# A nanobody against the helical face of ParE

A histidine sits at one edge of this site, beside a stretch of leucine, valine and isoleucine side chains. The target is ParE, a plasmid stabilization protein from Pseudomonadaceae, and the binder is a nanobody. Every structure and binding outcome here is computed, not measured.

Target sequence: MLTIALTDKAQSDLEGIHEYYATICGSVVANRIVIDVLGELESLRTFSGLGRRSEFPGVRELVLGRYPYAAPYRVKGDQVQVLRVLHHSMDR

Starting nanobody: QVQLQESGGGLVQAGGSLRLSCAVSGSDGSIKIMDWYRQAPGKQRELVASLFLNLLRLYADSVKGRFTITRDNAKNTVYLQMNSLKPEDTAVYYCHALFDDDSSDDGEEDYWGQGTQVTVSS

Computed backbone of the complex, before any changes:
């Protein structure tokens, strides 16, 4: 299995997601959403080719099933590096 | 039955460092979030740091860049590395765990340690 690593930008994206839902729905819901998002990213440890090809060489994009986010990532050595976690309506 | 035991507190001078430990026993690895809270005299308990699924780390603004939460899965222990300590960090620090356990009448279960005192002198 590969390991999952979050870049600083991916970390910041997830913090923003948590803060957004904590503000509108409370911390319990925000915690659940972030747990679910992280759970989908964990699948890349086993299936690092699961995401679709992106326009950037070496970068694939996992489209999350439960929430309107996509996660560009790359495999470097023994790590899956999650680069961002972006809402579908945001610039990619 | 989940039990949390904090250690590593003490007296330290401003600018110093401490590492708190929270040993988790009675868990089969179903804990989703591990937190550190703190409570200063006369104040409400506040969240200091959270660790989601050993991947995402969240910090209170007052400690960002100074504190780091980590987990050693082999020892089932969560740490809070506290650097550049300030007198304002003086508090009792509590370890907290949130299970996704549906066997409880209340739904989710949370567990608290007994707390460890951190005192930062000027």
């Amino acid at each position: 299995m590969l390991t999952i690593a979050l870049t600083d930008k991916a970390q910041s994206d997830l913090e923003g997601i948590h803060e957004y839902y904590a503000t509108i729905c409370g911390s319990v819901v925000a915690n659940r959403i972030v747990i679910d998002v992280l759970g989908e990213l964990e699948s890349l440890r086993t299936f690092s080719g699961l995401g679709r090809r992106s326009e950037f060489p070496g970068v694939r994009e996992l489209v999350l099933g439960r929430y309107p986010y996509a996660a560009p990532y790359r495999v470097k050595g023994d790590q899956v590096q999650v680069l961002r976690v972006l809402h579908h309506s945001m610039d990619r | 039955q989940v039990q949390l035991q904090e250690s590593g507190g003490g007296l330290v001078q401003a600018g110093g460092s401490l590492r708190l430990s929270c040993a988790v026993s009675g868990s089969d690895g179903s804990i989703k979030i591990m937190d550190w809270y703190r409570q200063a005299p006369g104040k409400q308990r506040e969240l200091v740091a959270s660790l989601f699924l050993n991947l995402l780390r969240l910090y209170a603004d007052s400690v960002k860049g100074r504190f780091t939460i980590t987990r050693d899965n082999a020892k089932n222990t969560v740490y809070l590395q506290m650097n550049s300590l300030k007198p304002e960090d003086t508090a009792v620090y509590y370890c907290h765990a949130l299970f996704d356990d549906d066997s409880s009448d209340d739904g989710e279960e949370d567990y608290w340690g007994q707390g460890t005192q951190v005192t930062v002198s000027s």

Numbering runs sequentially along each chain, not by an antibody scheme. Initially, the binder's CDR1 loop meets target Asn31 and Ile35, CDR2 stretches from target His18 across Leu14 and Leu38 to Ile4, and CDR3 reaches target Arg32.

Changes are always in the binder, and the residues they touch are always ParE's. Each design is compared with the parent, the best design so far.

## CDR3 and the helical face

Does a design with Met34→Asp and Glu108→Ser at least match the parent? Met34 in CDR1 has no steady contact, and Glu108 in CDR3 grazes Val28.

Result: Yes, it is predicted to surpass it, and becomes the parent. Asp34 makes no steady contact either, Ser108 brushes Arg32, and binder Leu56 trades Leu38 for Gln11. These contacts do not explain the gain.

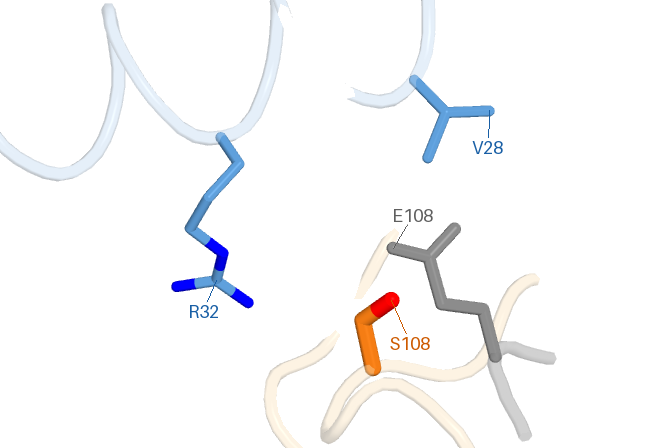
Glu108→Ser near target Val28 and Arg32, with the old side chain gray, the new one orange and target residues blue. Only one of the repeated predictions is pictured each time, with dashes for its possible hydrogen bonds; only those that persist from model to model count as bonds in the text.

Would you expect Ile33→Leu, Leu56→Ser and Leu98→Pro to help binding? Ile33 (CDR1) rests on Asn31 and Ile35, Leu56 (CDR2) on Gln11 and Leu14, and Leu98 (CDR3) skims Ile35.

Result: No, they should hinder it greatly. No reliable binding arrangement emerges. Serine may strip away nonpolar contact and proline may distort the backbone, but their effects cannot be separated.

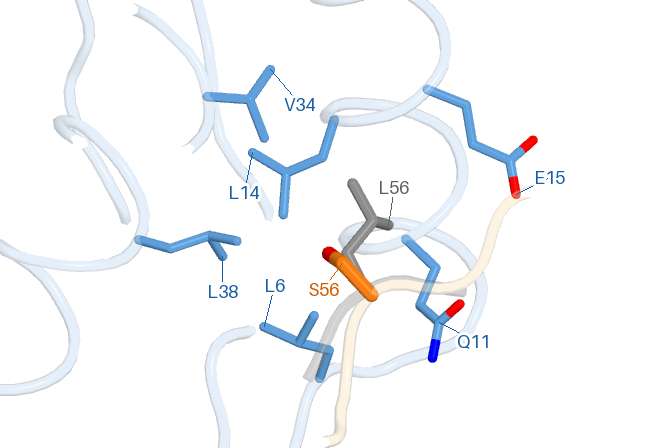
Leu56→Ser, laid onto the parent's pose, near target Gln11, Leu14 and Leu38.

Are Phe52→Leu and Leu56→Tyr a good or bad idea? In CDR2, Phe52 lies against Asn31 and Val34, and Leu56 against Gln11 and Leu14.

Result: A bad idea; predicted binding drops sharply. The binder's placement becomes uncertain. Both replacements keep nonpolar surface, which suggests that shape matters too.

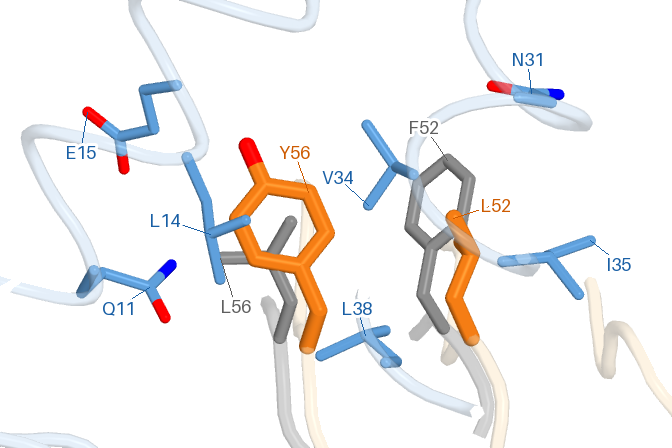
Phe52→Leu and Leu56→Tyr among target Gln11, Leu14, Asn31 and Val34.

## CDR1 and the surface around Ile35

Can Gly29→Asn, Ser30→Arg and Asp102→Pro hold their own against the parent? The first two lie in CDR1 and the third in CDR3, and none of the old residues steadily touches ParE.

Result: Yes, predicted binding improves, and all three carry forward. Arg30 forms a salt bridge with Glu42, while Asn29 and Pro102 gain no steady partner. The new charge pair is the likeliest reason, though it is not tested alone.

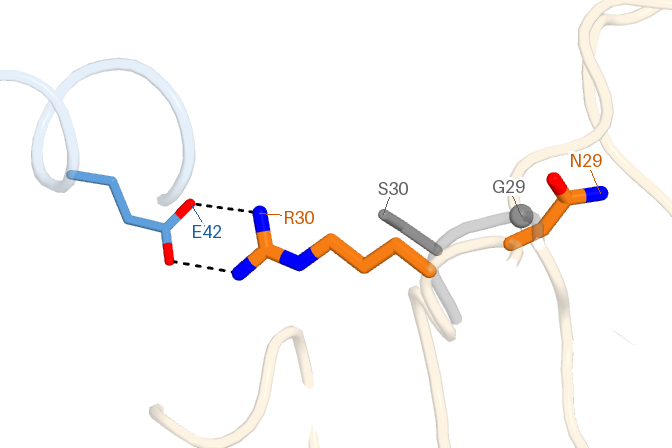
Gly29→Asn and Ser30→Arg beside target Glu42.

Should Ile33→Thr and Phe52→Thr help the binder engage? Both old residues touch Asn31; Ile33 also meets Ile35, and Phe52 meets Val34.

Result: No, engagement is predicted to suffer badly. Thr33 keeps only Ile35, and Thr52 shifts to Ile35 and Leu38. Binder Lys32 and Leu53 lose Ile35, Leu55 loses Leu38, and Arg30 nears the like charge of target Arg45. Small, polar threonines probably cover this surface poorly.

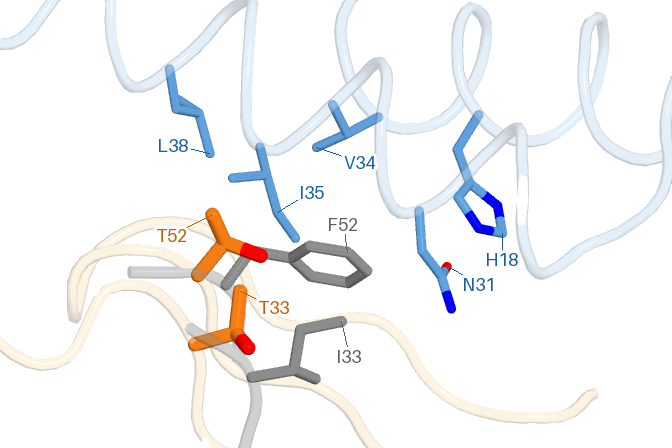
Ile33→Thr and Phe52→Thr facing target Asn31, Val34, Ile35 and Leu38.

Ile33→His with Asp106→Tyr: good or bad for binding? Ile33 contacts Asn31 and Ile35, and Asp106 in CDR3 now forms a salt bridge with Arg32.

Result: Bad; computed affinity falls steeply. His33 keeps both partners, but Tyr106 has none, and binder Arg30 loses its bridge to Glu42. A polar ring may suit Ile35 poorly, though the cause remains unresolved.

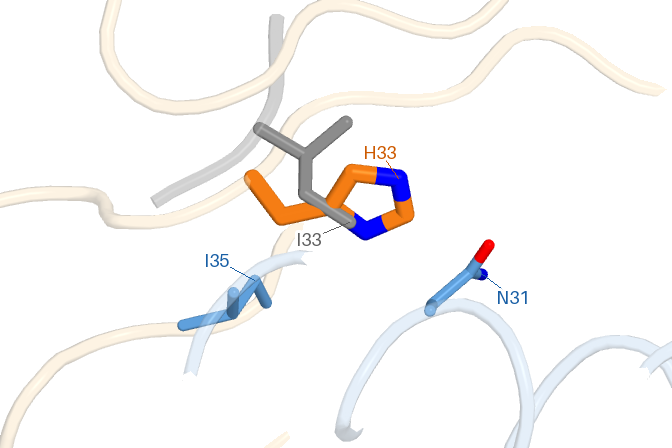
Ile33→His against target Asn31 and Ile35.

## The CDR2 loop

Does a design with Phe52→Leu and Leu55→Gln keep up with the parent? Phe52 touches Asn31 and Val34, while Leu55 links Ile4, on a strand, with Leu38, on a helix.

Result: No, it is predicted to fall far short. Leu52 trades Asn31 for Ile35, Gln55 keeps only Leu38, and binder Lys32 loses Ile35. Glutamine's amide is plausibly a poor partner for these hydrocarbon side chains.

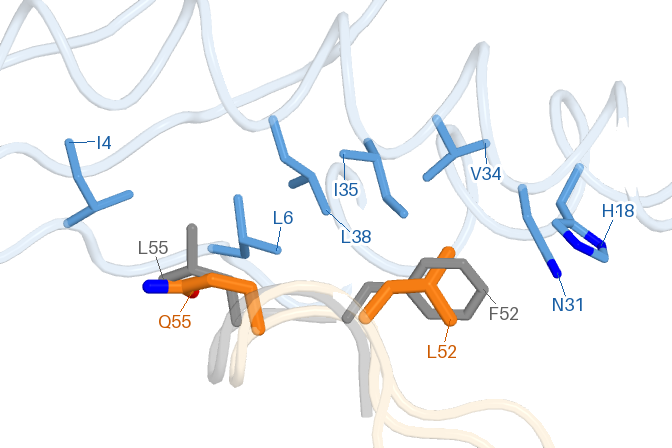
Phe52→Leu and Leu55→Gln near target Ile4, Val34, Ile35 and Leu38.

Would you expect Leu55→Pro and Leu58→Phe to help? Leu55 touches Ile4 and Leu38, and Leu58 lies along Glu15 and His18.

Result: No, they should be a major hindrance. The model cannot place the binder with confidence. Proline may bend the loop, or phenylalanine may crowd the helix.

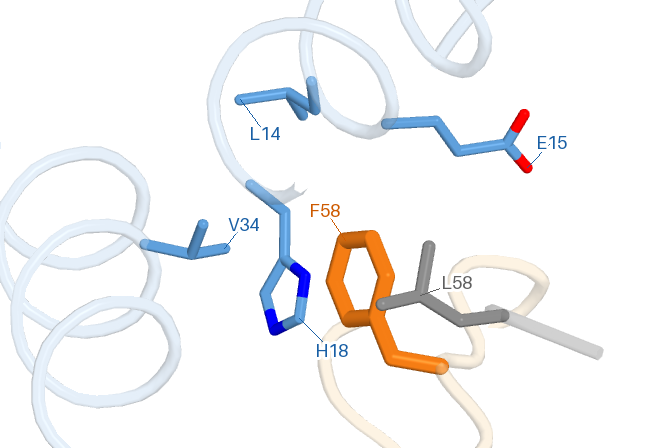
Leu58→Phe beside target Glu15 and His18.

Is it a good idea to combine Leu55→Gly and Leu56→Ala? Together these leucines cover Ile4, Leu38, Gln11 and Leu14.

Result: No; predicted binding drops heavily. No dependable complex emerges, probably because trimming both side chains removes much of the loop's buried nonpolar surface.

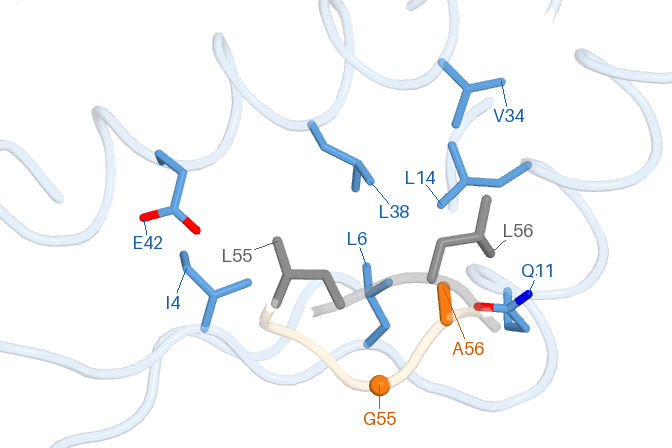
Leu55→Gly and Leu56→Ala facing target Ile4, Gln11, Leu14 and Leu38.

Do Leu56→Ile and Leu58→Ala meet the parent's standard? Leu56 sits against Gln11 and Leu14, and Leu58 against Glu15 and His18.

Result: No, the prediction is far poorer. The binding geometry is unresolved. Isoleucine branches closer to the backbone and alanine has little reach, so either could spoil the fit.

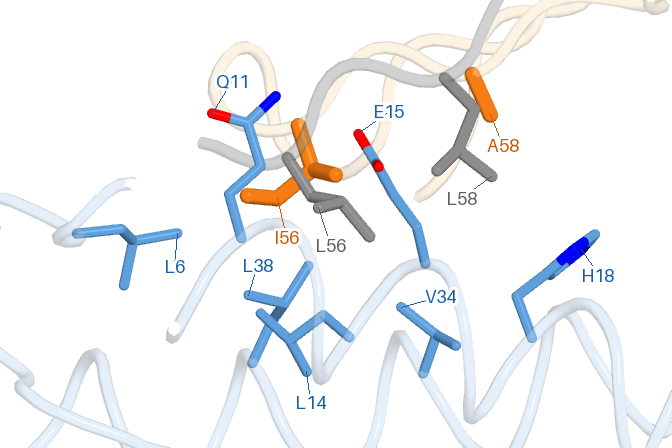
Leu56→Ile and Leu58→Ala along target Gln11, Leu14, Glu15 and His18.

Should Phe52→His and Asp100→Arg aid engagement? Phe52 meets Asn31 and Val34, and Asp100 in CDR3 has no steady contact in this parent.

Result: No, they are expected to weaken it greatly. His52 hydrogen-bonds to Asn31 and touches Val34, Ile35 and Leu38, while Arg100 finds no partner. Binder Arg30 loses Glu42, and Leu55 loses Leu38. One hydrogen bond may not repay burying a polar ring among nonpolar residues.

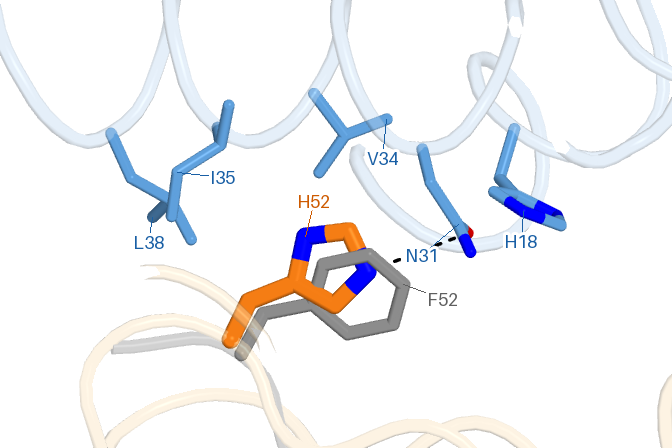
Phe52→His among target Asn31, Val34, Ile35 and Leu38.

Leu56→Ile with Leu58→Asp: good idea or bad? Leu56 contacts Gln11 and Leu14, and Leu58 contacts Glu15 and His18.

Result: Bad; modelled affinity falls a long way. The binder has no trustworthy placement. Aspartate could repel Glu15, but the alanine version fares badly too, so losing either leucine may be enough.

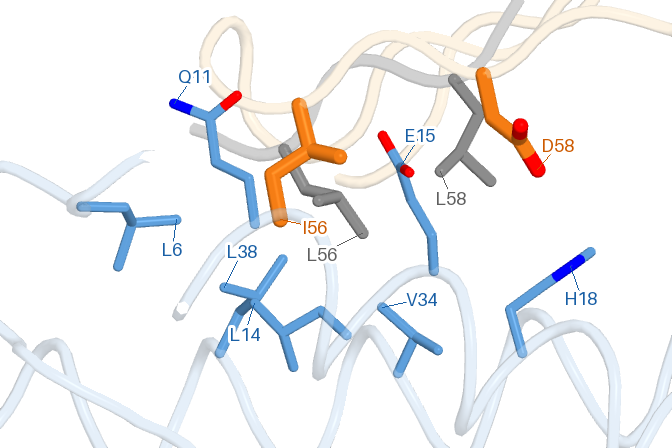
Leu56→Ile and Leu58→Asp near target Leu14, Glu15 and His18.

Does a design with Leu56→Lys, Leu58→Thr and Asp106→Gln rival the parent? The leucines line the helix from Gln11 to His18, and Asp106 pairs with Arg32.

Result: No, it is predicted to trail far behind. Its position on ParE is uncertain. Putting charged and polar groups where the leucines sat is a plausible cause.

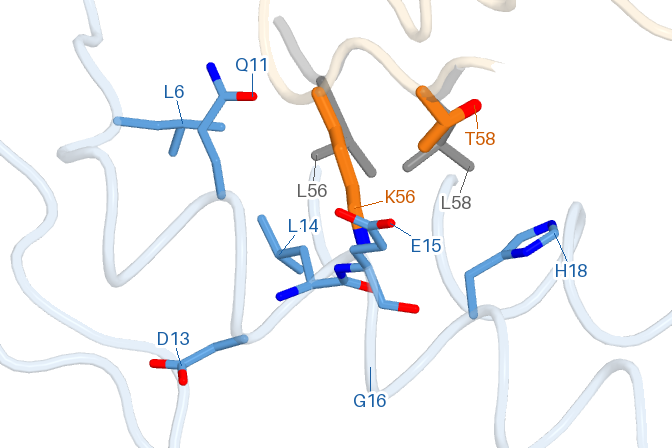
Leu56→Lys and Leu58→Thr, laid onto the parent's pose, near target Gln11, Leu14, Glu15 and His18.

Would Leu56→Ile and Arg57→Thr help? Leu56 meets Gln11 and Leu14, while Arg57, also in CDR2, only grazes Gln11.

Result: No, they should hinder binding severely. Ile56 keeps those partners and adds Leu6 and Leu38, and Thr57 brushes Gln11 and Glu15. However, binder Leu55 loses both Ile4 and Leu38, so isoleucine may gain its contacts at a neighbour's expense.

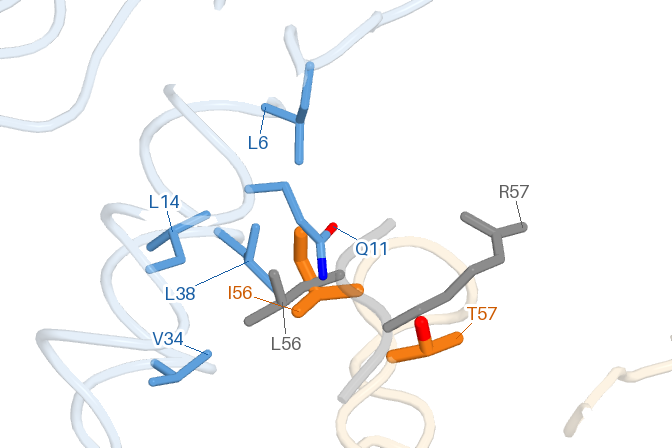
Leu56→Ile and Arg57→Thr near target Leu6, Gln11, Leu14 and Leu38.

## From Arg32 to Glu42 on the target

Are Lys32→Leu and Asp106→Ser good or bad for binding? Binder Lys32 in CDR1 leans on Ile35, and Asp106 forms a salt bridge with target Arg32.

Result: Good; predicted affinity rises, and this becomes the parent. Leu32 keeps Ile35, while Ser106 has no steady contact. Leucine probably suits that nonpolar partner better than lysine, although the changes are not separated. The lost salt bridge appears dispensable.

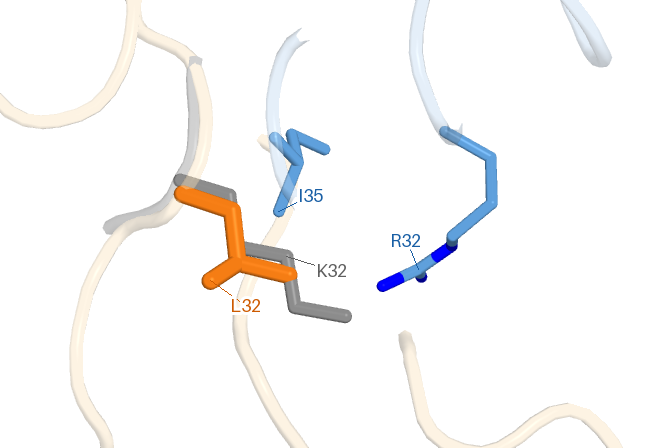
Lys32→Leu beside target Arg32 and Ile35.

Do Arg30→Tyr and Leu56→Asn match the parent? Arg30 pairs with Glu42, and Leu56 now touches Leu6, Gln11 and Leu14.

Result: No, they are predicted to fall far below it. No convincing arrangement is found. Tyrosine cannot form the salt bridge and asparagine is polar, so both may contribute.

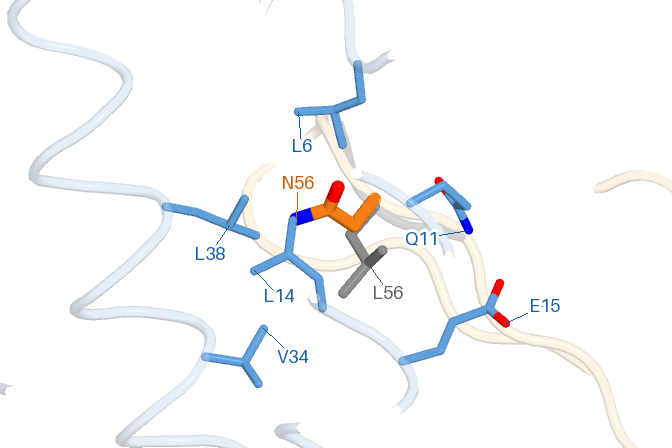
Leu56→Asn, laid onto the parent's pose, near target Leu6, Gln11 and Leu14.

Would you expect Leu32→Tyr, Phe52→Ile and Leu55→Met to help? Leu32 touches Ile35; Phe52 touches Asn31, Val34 and Leu38; and Leu55 touches Ile4, Leu38 and Glu42.

Result: No, they should hinder binding. Tyr32 and Met55 keep the same partners, while Ile52 trades Asn31 for Ile35. Retaining nonpolar surface may be why this predicted loss is less severe than the earlier ones.

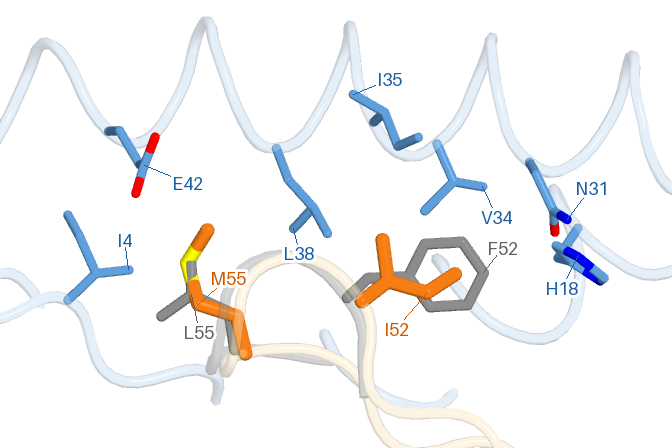
Phe52→Ile and Leu55→Met near target Ile4, Val34, Ile35, Leu38 and Glu42.

## What ParE asks of a binder

The best design carries Gly29→Asn, Ser30→Arg, Lys32→Leu, Met34→Asp, Asp102→Pro, Asp106→Ser and Glu108→Ser. It is predicted to bind far better than the start, with a confidently modelled interface.

Final nanobody: QVQLQESGGGLVQAGGSLRLSCAVSGSDNRILIDDWYRQAPGKQRELVASLFLNLLRLYADSVKGRFTITRDNAKNTVYLQMNSLKPEDTAVYYCHALFDDPSSDSGSEDYWGQGTQVTVSS

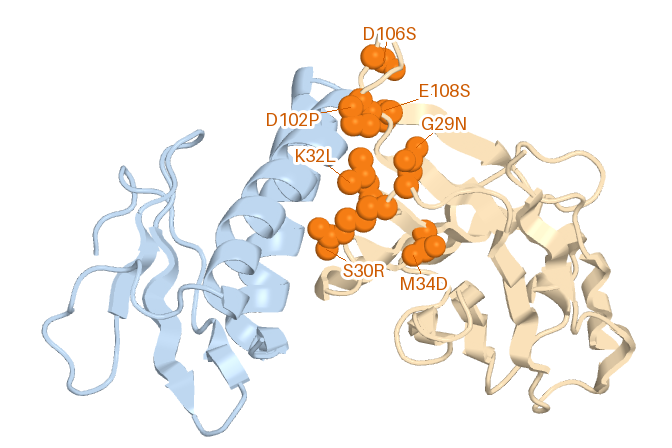
The final complex, with ParE pale blue, the binder pale orange and side chains that differ from the start as orange spheres.

The predictions favor a nonpolar CDR2 of particular shape: Phe52 over target Asn31, Val34 and Leu38; Leu53 on Ile35 and Leu38; Leu55 between Ile4 and Leu38; Leu56 against Leu6, Gln11 and Leu14; and Leu58 along Glu15 and His18. The backbone of binder Arg57 adds a hydrogen bond to target Gln11.

In CDR1, they favor aliphatic side chains at 32 and 33 against target Ile35, and arginine at 30 opposite target Glu42. CDR3 needs no steady contact.

They disfavor small, polar or charged replacements at binder positions 33, 52, 55, 56 and 58, and even designs with conservative swaps there lose ground. Because changes always come in groups, the role of any single one remains an inference.